# A nanobody against an ArsR-family regulator from Actinomadura

The starting design was a nanobody (VHH) that could not be placed reliably on its target, an ArsR-family DNA-binding transcriptional regulator from Actinomadura.

Target sequence: MPDQATSSSLPEPELRCGAVVEPPSEKLREFLRGLASEQRQQMLELFAGGVELTVGTVAERLGVGQSNASQQLAVLRRGGLLTSRKDGKQVRYRVDTRSVERSLTELQAYLRTCCPPQDDNAADA

Starting nanobody: QVQLQESGGGLVQAGGSLRLSCAASGTISSSLMVGWYRQAPGKERELVAGIYFLGITTYADSVKSRFTISRDNAKNTVYLQMNSLKPEDTAVYYCAALTLSGGLSLYWGQGTQVTVSS

The two are predicted to dock like this:
């Protein structure tokens, strides 16, 4: 049972910071959940530059069905990445800049409490 | 899993410039955020600059307009261009990447020393 305290217990890049880290808020969790898909990340790129797009246009540009696009846009809206407005019978989506900035601010605060990995499991073990 | 290697640190006179590089072993373009932290002796670590998904960038007030973060997806590398350097910029600079593969994971580089002499 030698030397587990040196490097092997901490060098994993998946480790939390050495300080106690508050859990992310529900708002930040939904934001991160919205981003946890390659398809949704590609979908978000369509909204660069502040454009507004309908479900149909998103579906066409990604080559996916409208039902799939609608479901993915709803996940992004729930995560605060997009917002929508009604325009007659259609719904138009755009980046929710204020919500994104708030989520990025919280994420930055979370990341600022992190340190390079160090001796946190040595103290807790 | 991502491994990060910083380079480009060194000694430079005040008013000078350096470019730090953070080369990744995994795909860095799919990271939610890649950022640069710094820590001077006796001070708290601070986030200096970050580049997020969609290319949104953010900077600490102390470095805004002097530092620029950028990403080269073809080289799987993130850069920190540091201009108009001041002695108070002296610190160890760490690259960090936040990914969602296998859950929320934060990966760190080993750090590179930047020393700005007056």
């Amino acid at each position: 049972m030698p030397d587990q305290a040196t490097s092997s217990s901490l060098p994993e890049p998946e480790l939390r910071c050495g300080a106690v880290v508050e859990p992310p808020s529900e708002k930040l969790r939904e934001f991160l959940r919205g981003l946890a898909s390659e398809q949704r990340q590609q979908m978000l790129e369509l909204f660069a530059g502040g454009v507004e797009l309908t479900v149909g246009t998103v579906a066409e540009r990604l080559g996916v069905g409208q039902s799939n696009a609608s479901q993915q846009l709803a996940v992004l809206r729930r995560g605060g990445l997009l917002t929508s407005r009604k325009d007659g019978k259609q719904v138009r989506y755009r980046v929710d800049t204020r919500s994104v900035e708030r989520s990025l601010t919280e994420l930055q605060a979370y990341l600022r409490t992190c340190c390079p990995p160090q001796d946190d499991n040595a103290a807790d073990a | 899993q991502v491994q990060l290697q910083e380079s480009g640190g060194g000694l430079v006179q005040a008013g000078g410039s350096l470019r730090l590089s953070c080369a990744a072993s995994g795909t860095i373009s799919s990271s939610l955020m890649v950022g640069w932290y710094r820590q001077a002796p006796g001070k708290e670590r601070e986030l200096v600059a970050g580049i997020y998904f969609l290319g949104i960038t953010t900077y600490a007030d102390s470095v805004k307009s002097r530092f620029t973060i950028s990403r080269d997806n073809a080289k799987n590398t993130v850069y920190l261009q540091m201009n108009s350097l001041k002695p108070e910029d002296t610190a160890v600079y760490y690259c960090a990447a936040l990914t969602l593969s296998g859950g929320l994971s934060l990966y760190w580089g080993q750090g590179t020393q930047v020393t700005v002499s007056s």

All structures, and all gains, losses and ties in binding, were computed rather than measured. Each mutant was built from and compared with the incumbent, the best design so far. Residues are numbered sequentially along each chain, not by an antibody scheme, and all substitutions were in the binder.

## 1. Y52T and L54Y

Two CDR2 residues, Tyr52 and Leu54, neither with assignable contacts, became threonine and tyrosine. Predicted binding was weaker, and both substitutions were dropped. The mutant also lacked a reliable placement, leaving the cause unknown.

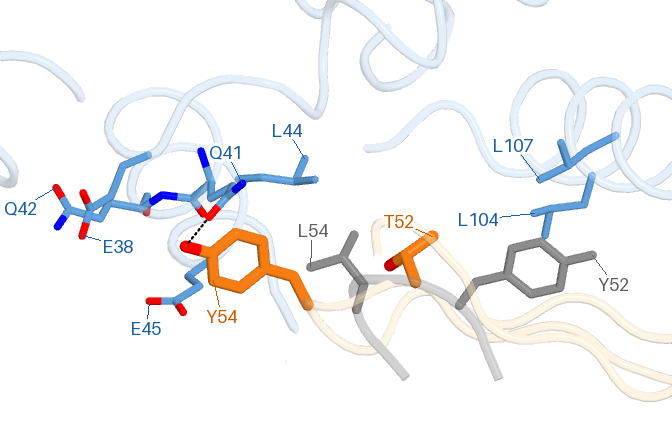
Y52T and L54Y, with old side chains gray, new ones orange and target residues blue, including Gln41, Leu44, Glu45 and Leu104. The close-ups each come from a single predicted structure, whose polar contacts are dashed; the text follows the consensus of the predictions, so the two can differ.

## 2. S31F and V34A

In CDR1, Ser31 became phenylalanine and Val34 became alanine; neither had a known target partner. Predicted binding stayed about the same, and the starting design remained the incumbent. The binder's position was still uncertain.

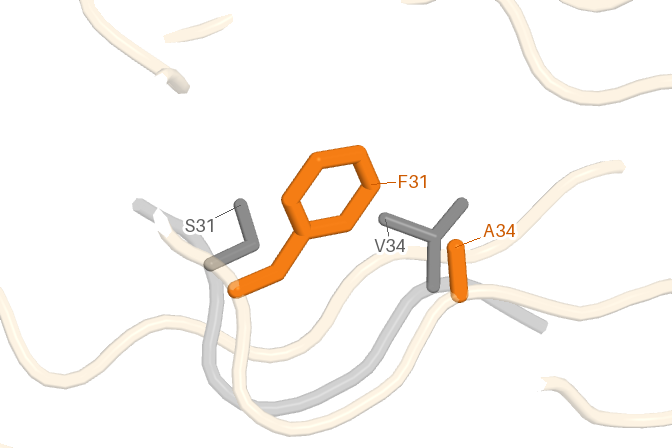
S31F and V34A, with no target residue near enough to draw.

## 3. M33Y and L98G

Tyrosine replaced Met33 in CDR1 and glycine replaced Leu98 in CDR3, both at sites with undefined contacts. The pair weakened predicted binding and was discarded. No trustworthy pose emerged, and neither substitution could be blamed alone.

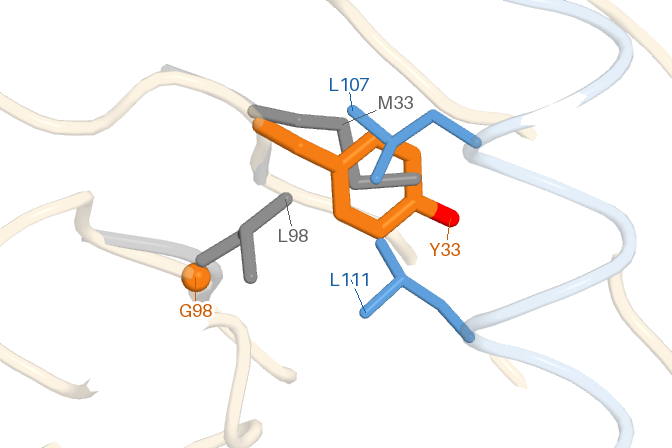
M33Y and L98G beside target Leu107 and Leu111.

## 4. Y52S

Binder Tyr52, its partners still unknown, was reduced to a small, polar serine. Predicted binding was essentially unchanged, so tyrosine stayed. With neither design reliably docked, this said little about the ring's value at an interface.

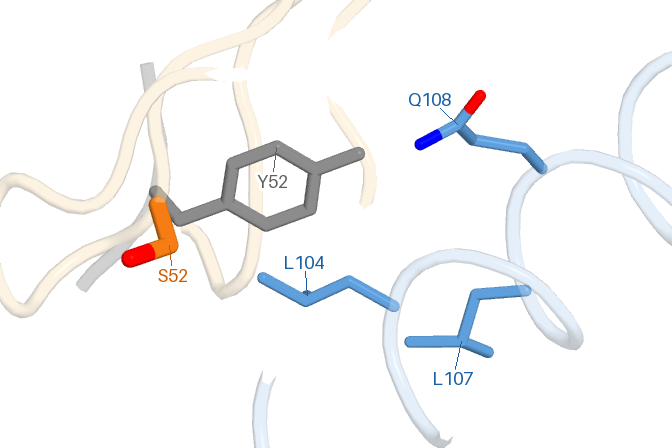
Y52S near target Leu104, Leu107 and Gln108.

## 5. M33F

Binder Met33, without defined contacts, exchanged its flexible chain for a rigid phenylalanine ring. The mutant roughly matched the incumbent in predicted binding and was not kept. Its placement remained unresolved.

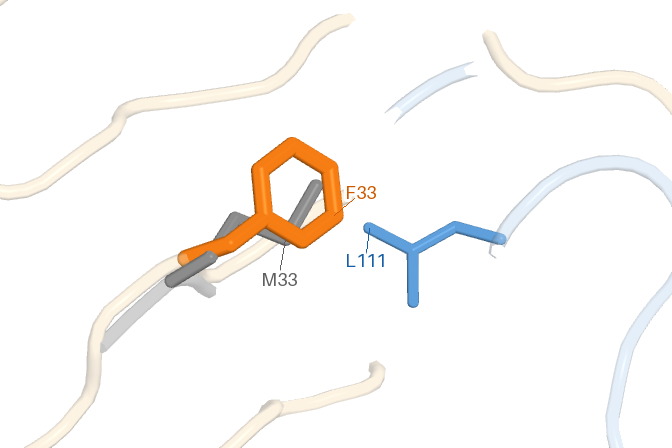
M33F shown with target Leu111.

## 6. M33G

The same Met33 became glycine, losing its side chain altogether. Predicted binding was stronger, and this mutant became the incumbent. The binder now had a defined pose, although Gly33 made no consistent contact with the target. The benefit was probably indirect: removing bulk, which phenylalanine and tyrosine had not done, may have let the neighboring loops settle against the target.

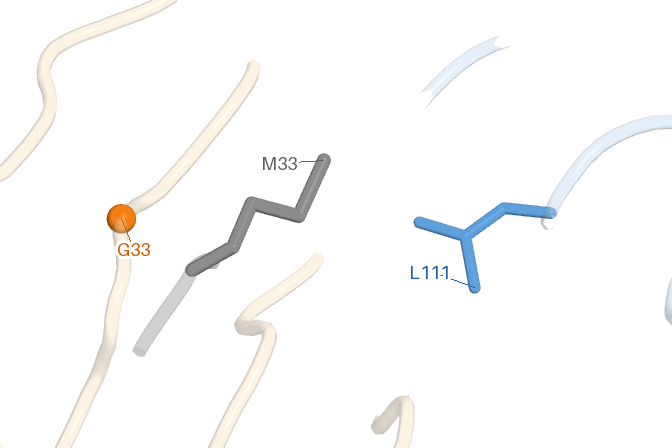
M33G shown with target Leu111.

## 7. G102E

Gly102 in CDR3, which had no lasting target contact, became a negatively charged glutamate. Predicted binding hardly moved, and glycine was retained. Glu102 found no stable partner, suggesting that it faced solvent, although binder Leu104 gained contact with target Leu32.

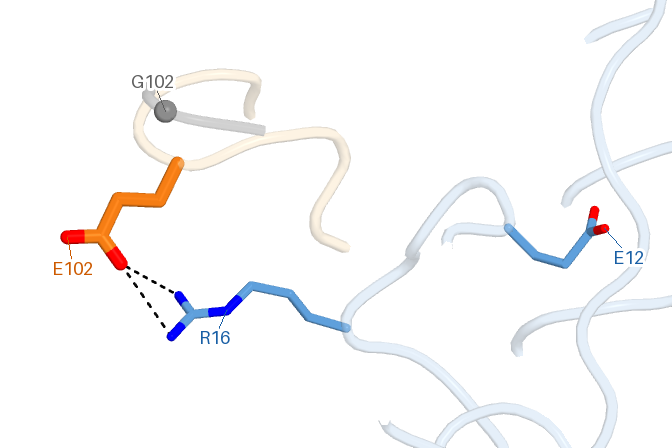
G102E with target Glu12 and Arg16.

## 8. L54I and G102P

Binder Leu54, which rested against target Leu44 and Val95, became isoleucine, while the unengaged Gly102 became proline. The result was weaker predicted binding, and the incumbent stood. Ile54 kept those partners and Pro102 found none, but the binder moved and its Leu100 lost target Leu32. Either the altered branching or proline's backbone constraint could have disturbed the fit.

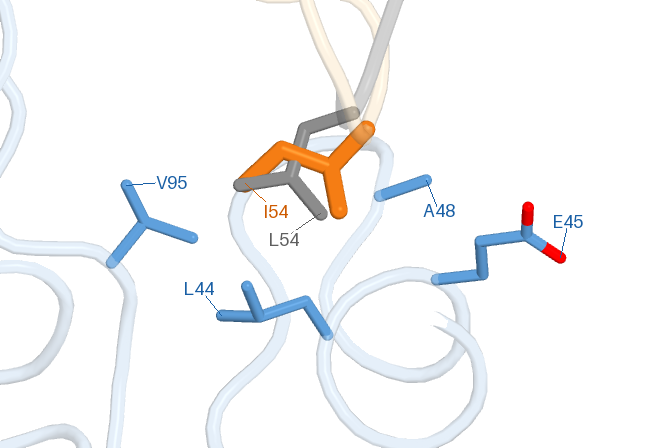
L54I among target Leu44, Glu45, Ala48 and Val95.

## 9. Y52Q

In the incumbent, Tyr52 lay against target Leu104 and hydrogen-bonded to target Gln108. Replacing it with glutamine made predicted binding much weaker, and the mutant was rejected. The binder could no longer be placed with confidence. Glutamine can form hydrogen bonds but lacks a broad ring, which apparently mattered once M33G had established a pose; the earlier serine substitution had no such pose to disrupt.

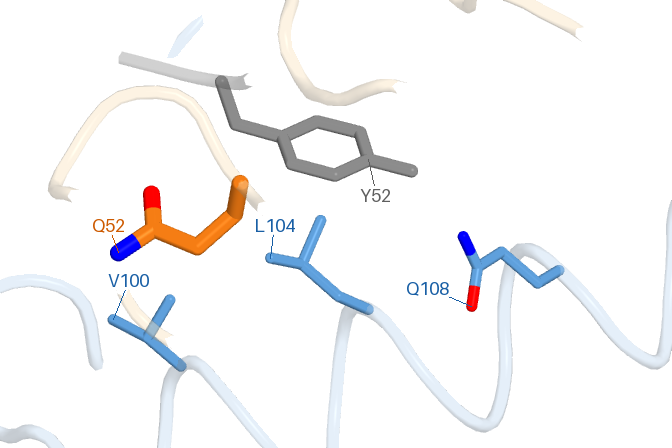
Y52Q near target Val100, Leu104 and Gln108.

## 10. L54I

Binder Leu54, touching target Leu44 and Val95, was changed to isoleucine on its own. Predicted binding weakened, so leucine stayed. The same partners remained, but the pose changed, perhaps because branching next to the backbone fitted this patch less well. This substitution could therefore account for at least part of the loss in mutant 8.

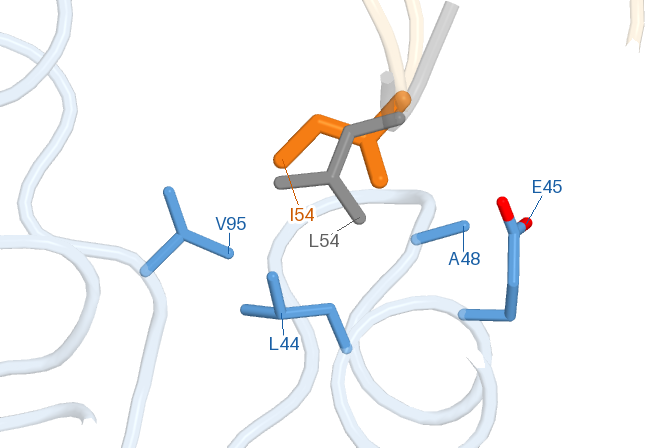
L54I beside target Leu44, Glu45, Ala48 and Val95.

## 11. S101T

Ser101 in CDR3, with no regular target partner, gained a methyl group as threonine. There was no appreciable change in predicted binding, and serine was kept. Thr101 stayed unengaged. The binder repositioned, and its framework Arg45 gained a backbone hydrogen bond to target Arg112 and contact with target Pro117, without evident benefit.

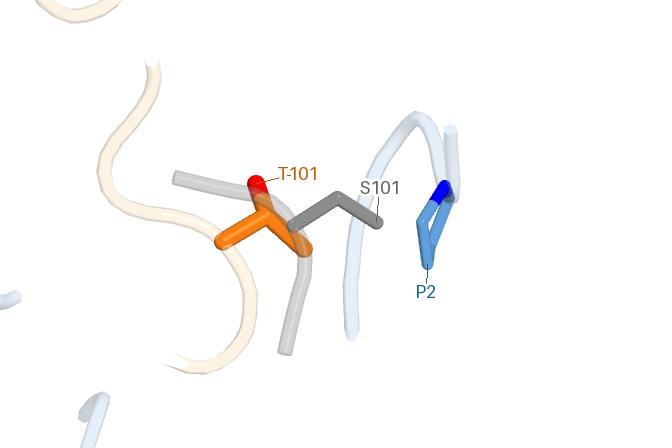
S101T near target Pro2, with the old binder overlaid on the new pose.

## 12. Y52F and L100Y

Binder Tyr52, which touched target Leu104 and hydrogen-bonded to target Gln108, became phenylalanine. In CDR3, Leu100, which lay against target Leu32, Leu35 and Ala36, became tyrosine. Together they strengthened predicted binding and joined M33G in the incumbent.

Phe52 packed against target Leu104 and Gln108. Tyr100 hydrogen-bonded to the backbone of target Ala36 and contacted target Ala36, Ser37, Glu38 and Gln41. In the adjusted pose, binder Leu32 reached target Gln41, binder Leu54 reached target Glu45, and framework Tyr37 hydrogen-bonded to the backbone of target Gln108. Binder Leu98 left target Leu107 and Leu111. Tyrosine's ring and hydroxyl plausibly suited the site's polar edge, but neither substitution was tested alone.

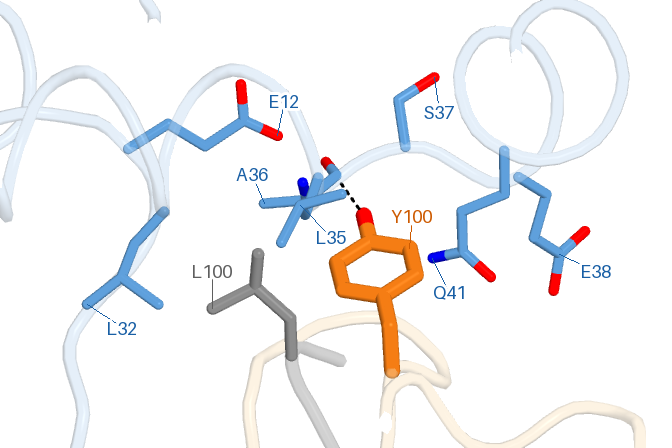
L100Y with target residues including Leu35, Ala36, Ser37, Glu38 and Gln41.

## 13. F52M

Methionine replaced binder Phe52, whose ring met target Leu104 and Gln108. Predicted binding became far weaker, and phenylalanine was retained. Met52 held only target Leu104. The binder shifted, regaining some CDR3 packing but losing the Tyr37 hydrogen bond and the contacts of its Leu32 with target Gln41 and its Phe53 with target Val100. Together with Y52Q, this suggested that the docked binder needed a flat aromatic ring here, beyond simple hydrophobicity.

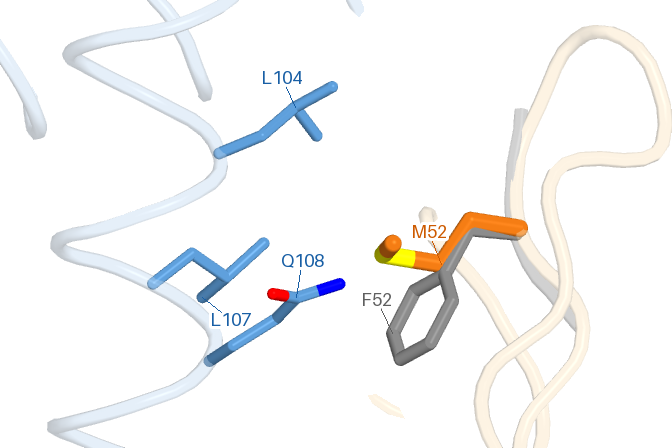
F52M near target Leu104, Leu107 and Gln108, with the old binder overlaid on the new pose.

## 14. S31M

Ser31 in CDR1, which had no persistent target contact, became methionine. The mutant showed much weaker predicted binding and was dropped. Met31 found no partner either, yet the pose changed: binder Leu32 left target Gln41, and binder Tyr37 and Phe52 lost their interactions with target Gln108. Local contacts did not explain the movement, and bulk here had appeared neutral in the undocked S31F and V34A pair.

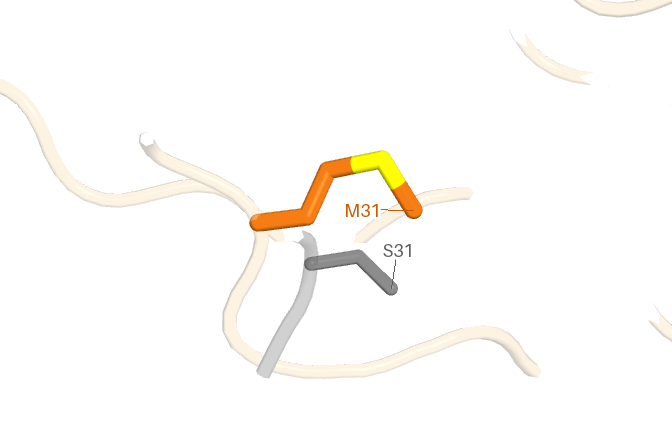
S31M, with no target residue within drawing range.

## 15. L104F

The binder's own Leu104, in CDR3, touched target Pro13 and Leu32 and was changed to phenylalanine. Stronger predicted binding made this the new incumbent. Phe104 kept those partners and added target Leu15, Leu35 and Ala36. The larger ring probably filled a hydrophobic space between the target's N-terminal loop and the nearby helix more completely.

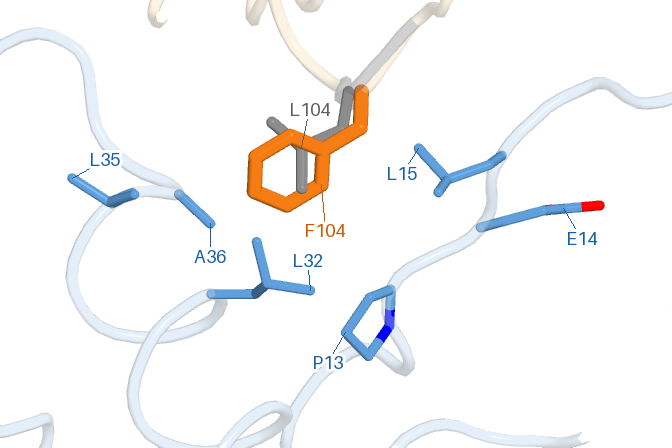
L104F among target Pro13, Leu15, Leu32, Leu35 and Ala36.

## 16. T58D

Thr58 in CDR2, a hydrogen-bond partner of target Gln108, became aspartate. Predicted binding was far weaker, so threonine stayed. Asp58 only grazed that glutamine. Binder Tyr37 lost its hydrogen bond and binder Ile56 lost target Val100, although binder Leu54 gained target Leu44. A carboxylate cannot donate a hydrogen bond as threonine can, which may have loosened this region.

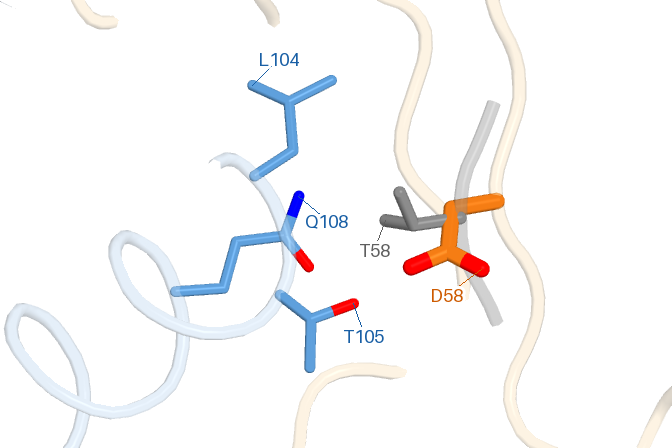
T58D beside target Leu104, Thr105 and Gln108.

## 17. I56V and S105T

Ile56 in CDR2, resting on target Val100 and Leu104, became valine, and Ser105 in CDR3, hydrogen-bonded to target Arg16, became threonine. The pair sharply weakened predicted binding and was discarded. Val56 no longer reached target Val100, and Thr105 merely brushed Arg16, while binder Leu98 gained target Leu107. The shorter side chain, the missing hydrogen bond or both could have been responsible.

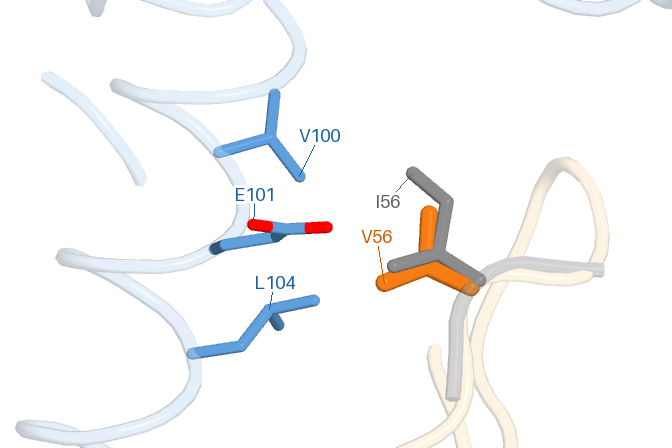
I56V near target Val100, Glu101 and Leu104.

## 18. T58P

Binder Thr58, hydrogen-bonded to target Gln108, was replaced with proline. Predicted binding came out much weaker, leaving the incumbent in place. Pro58 made only marginal contact with that glutamine. Binder Tyr37 lost its hydrogen bond and its contact with target Arg112, and binder Leu54 traded target Glu45 for Leu44. Proline may have distorted the backbone, but the missing hydroxyl offered an explanation shared with aspartate.

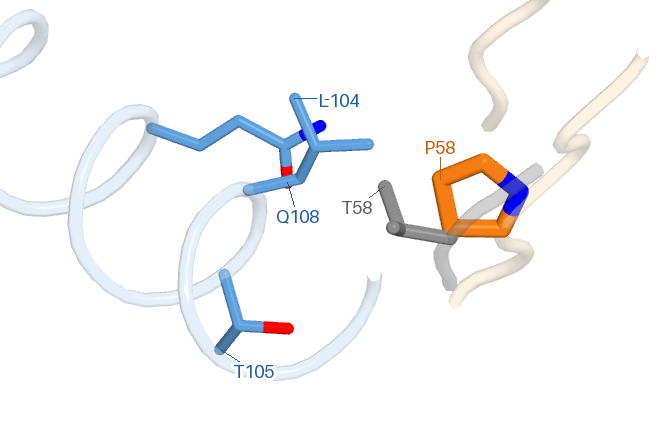
T58P beside target Leu104, Thr105 and Gln108.

## The final design and what the target favored

The best design was mutant 15, carrying M33G, Y52F, L100Y and L104F. Its predicted binding was far stronger than the starting design's, and its interface was modelled with confidence.

Final nanobody: QVQLQESGGGLVQAGGSLRLSCAASGTISSSLGVGWYRQAPGKERELVAGIFFLGITTYADSVKSRFTISRDNAKNTVYLQMNSLKPEDTAVYYCAALTYSGGFSLYWGQGTQVTVSS

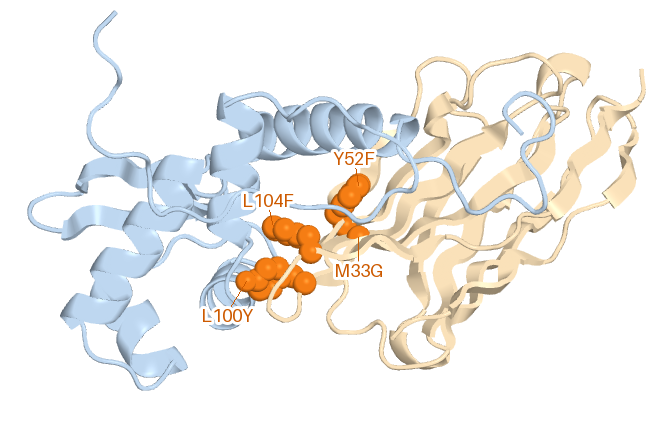
The final complex, with the target pale blue, the binder pale orange and side chains that differ from the start as orange spheres.

The predictions favored hydrophobic coverage of the target's leucine-rich helices. In CDR2, this meant an aromatic ring at 52 against target Leu104 and Gln108, leucine at 54 against target Val95, and Ile56 against target Val100 and Leu104. Binder Phe53, never varied, sat in a cluster including target Phe31, Leu44 and Leu81. In CDR3, they favored Phe104 by target Leu15 and Leu35 and, in combination with Phe52, Tyr100 at target Ala36. Glycine at binder position 33 appeared to enable the pose.

Polar contacts bordered this core: binder Thr58 and Tyr37 bonded to target Gln108, and binder Ser105 to target Arg16. Framework Glu44 and Arg45 engaged target Arg112 through a salt bridge and a backbone hydrogen bond, though their importance went untested.

In the docked binder, the predictions disfavored losing the ring at 52, isoleucine at 54, losing the hydroxyl at 58, methionine at 31, and I56V combined with S105T. Single substitutions at the unengaged positions 101 and 102 offered no predicted gain.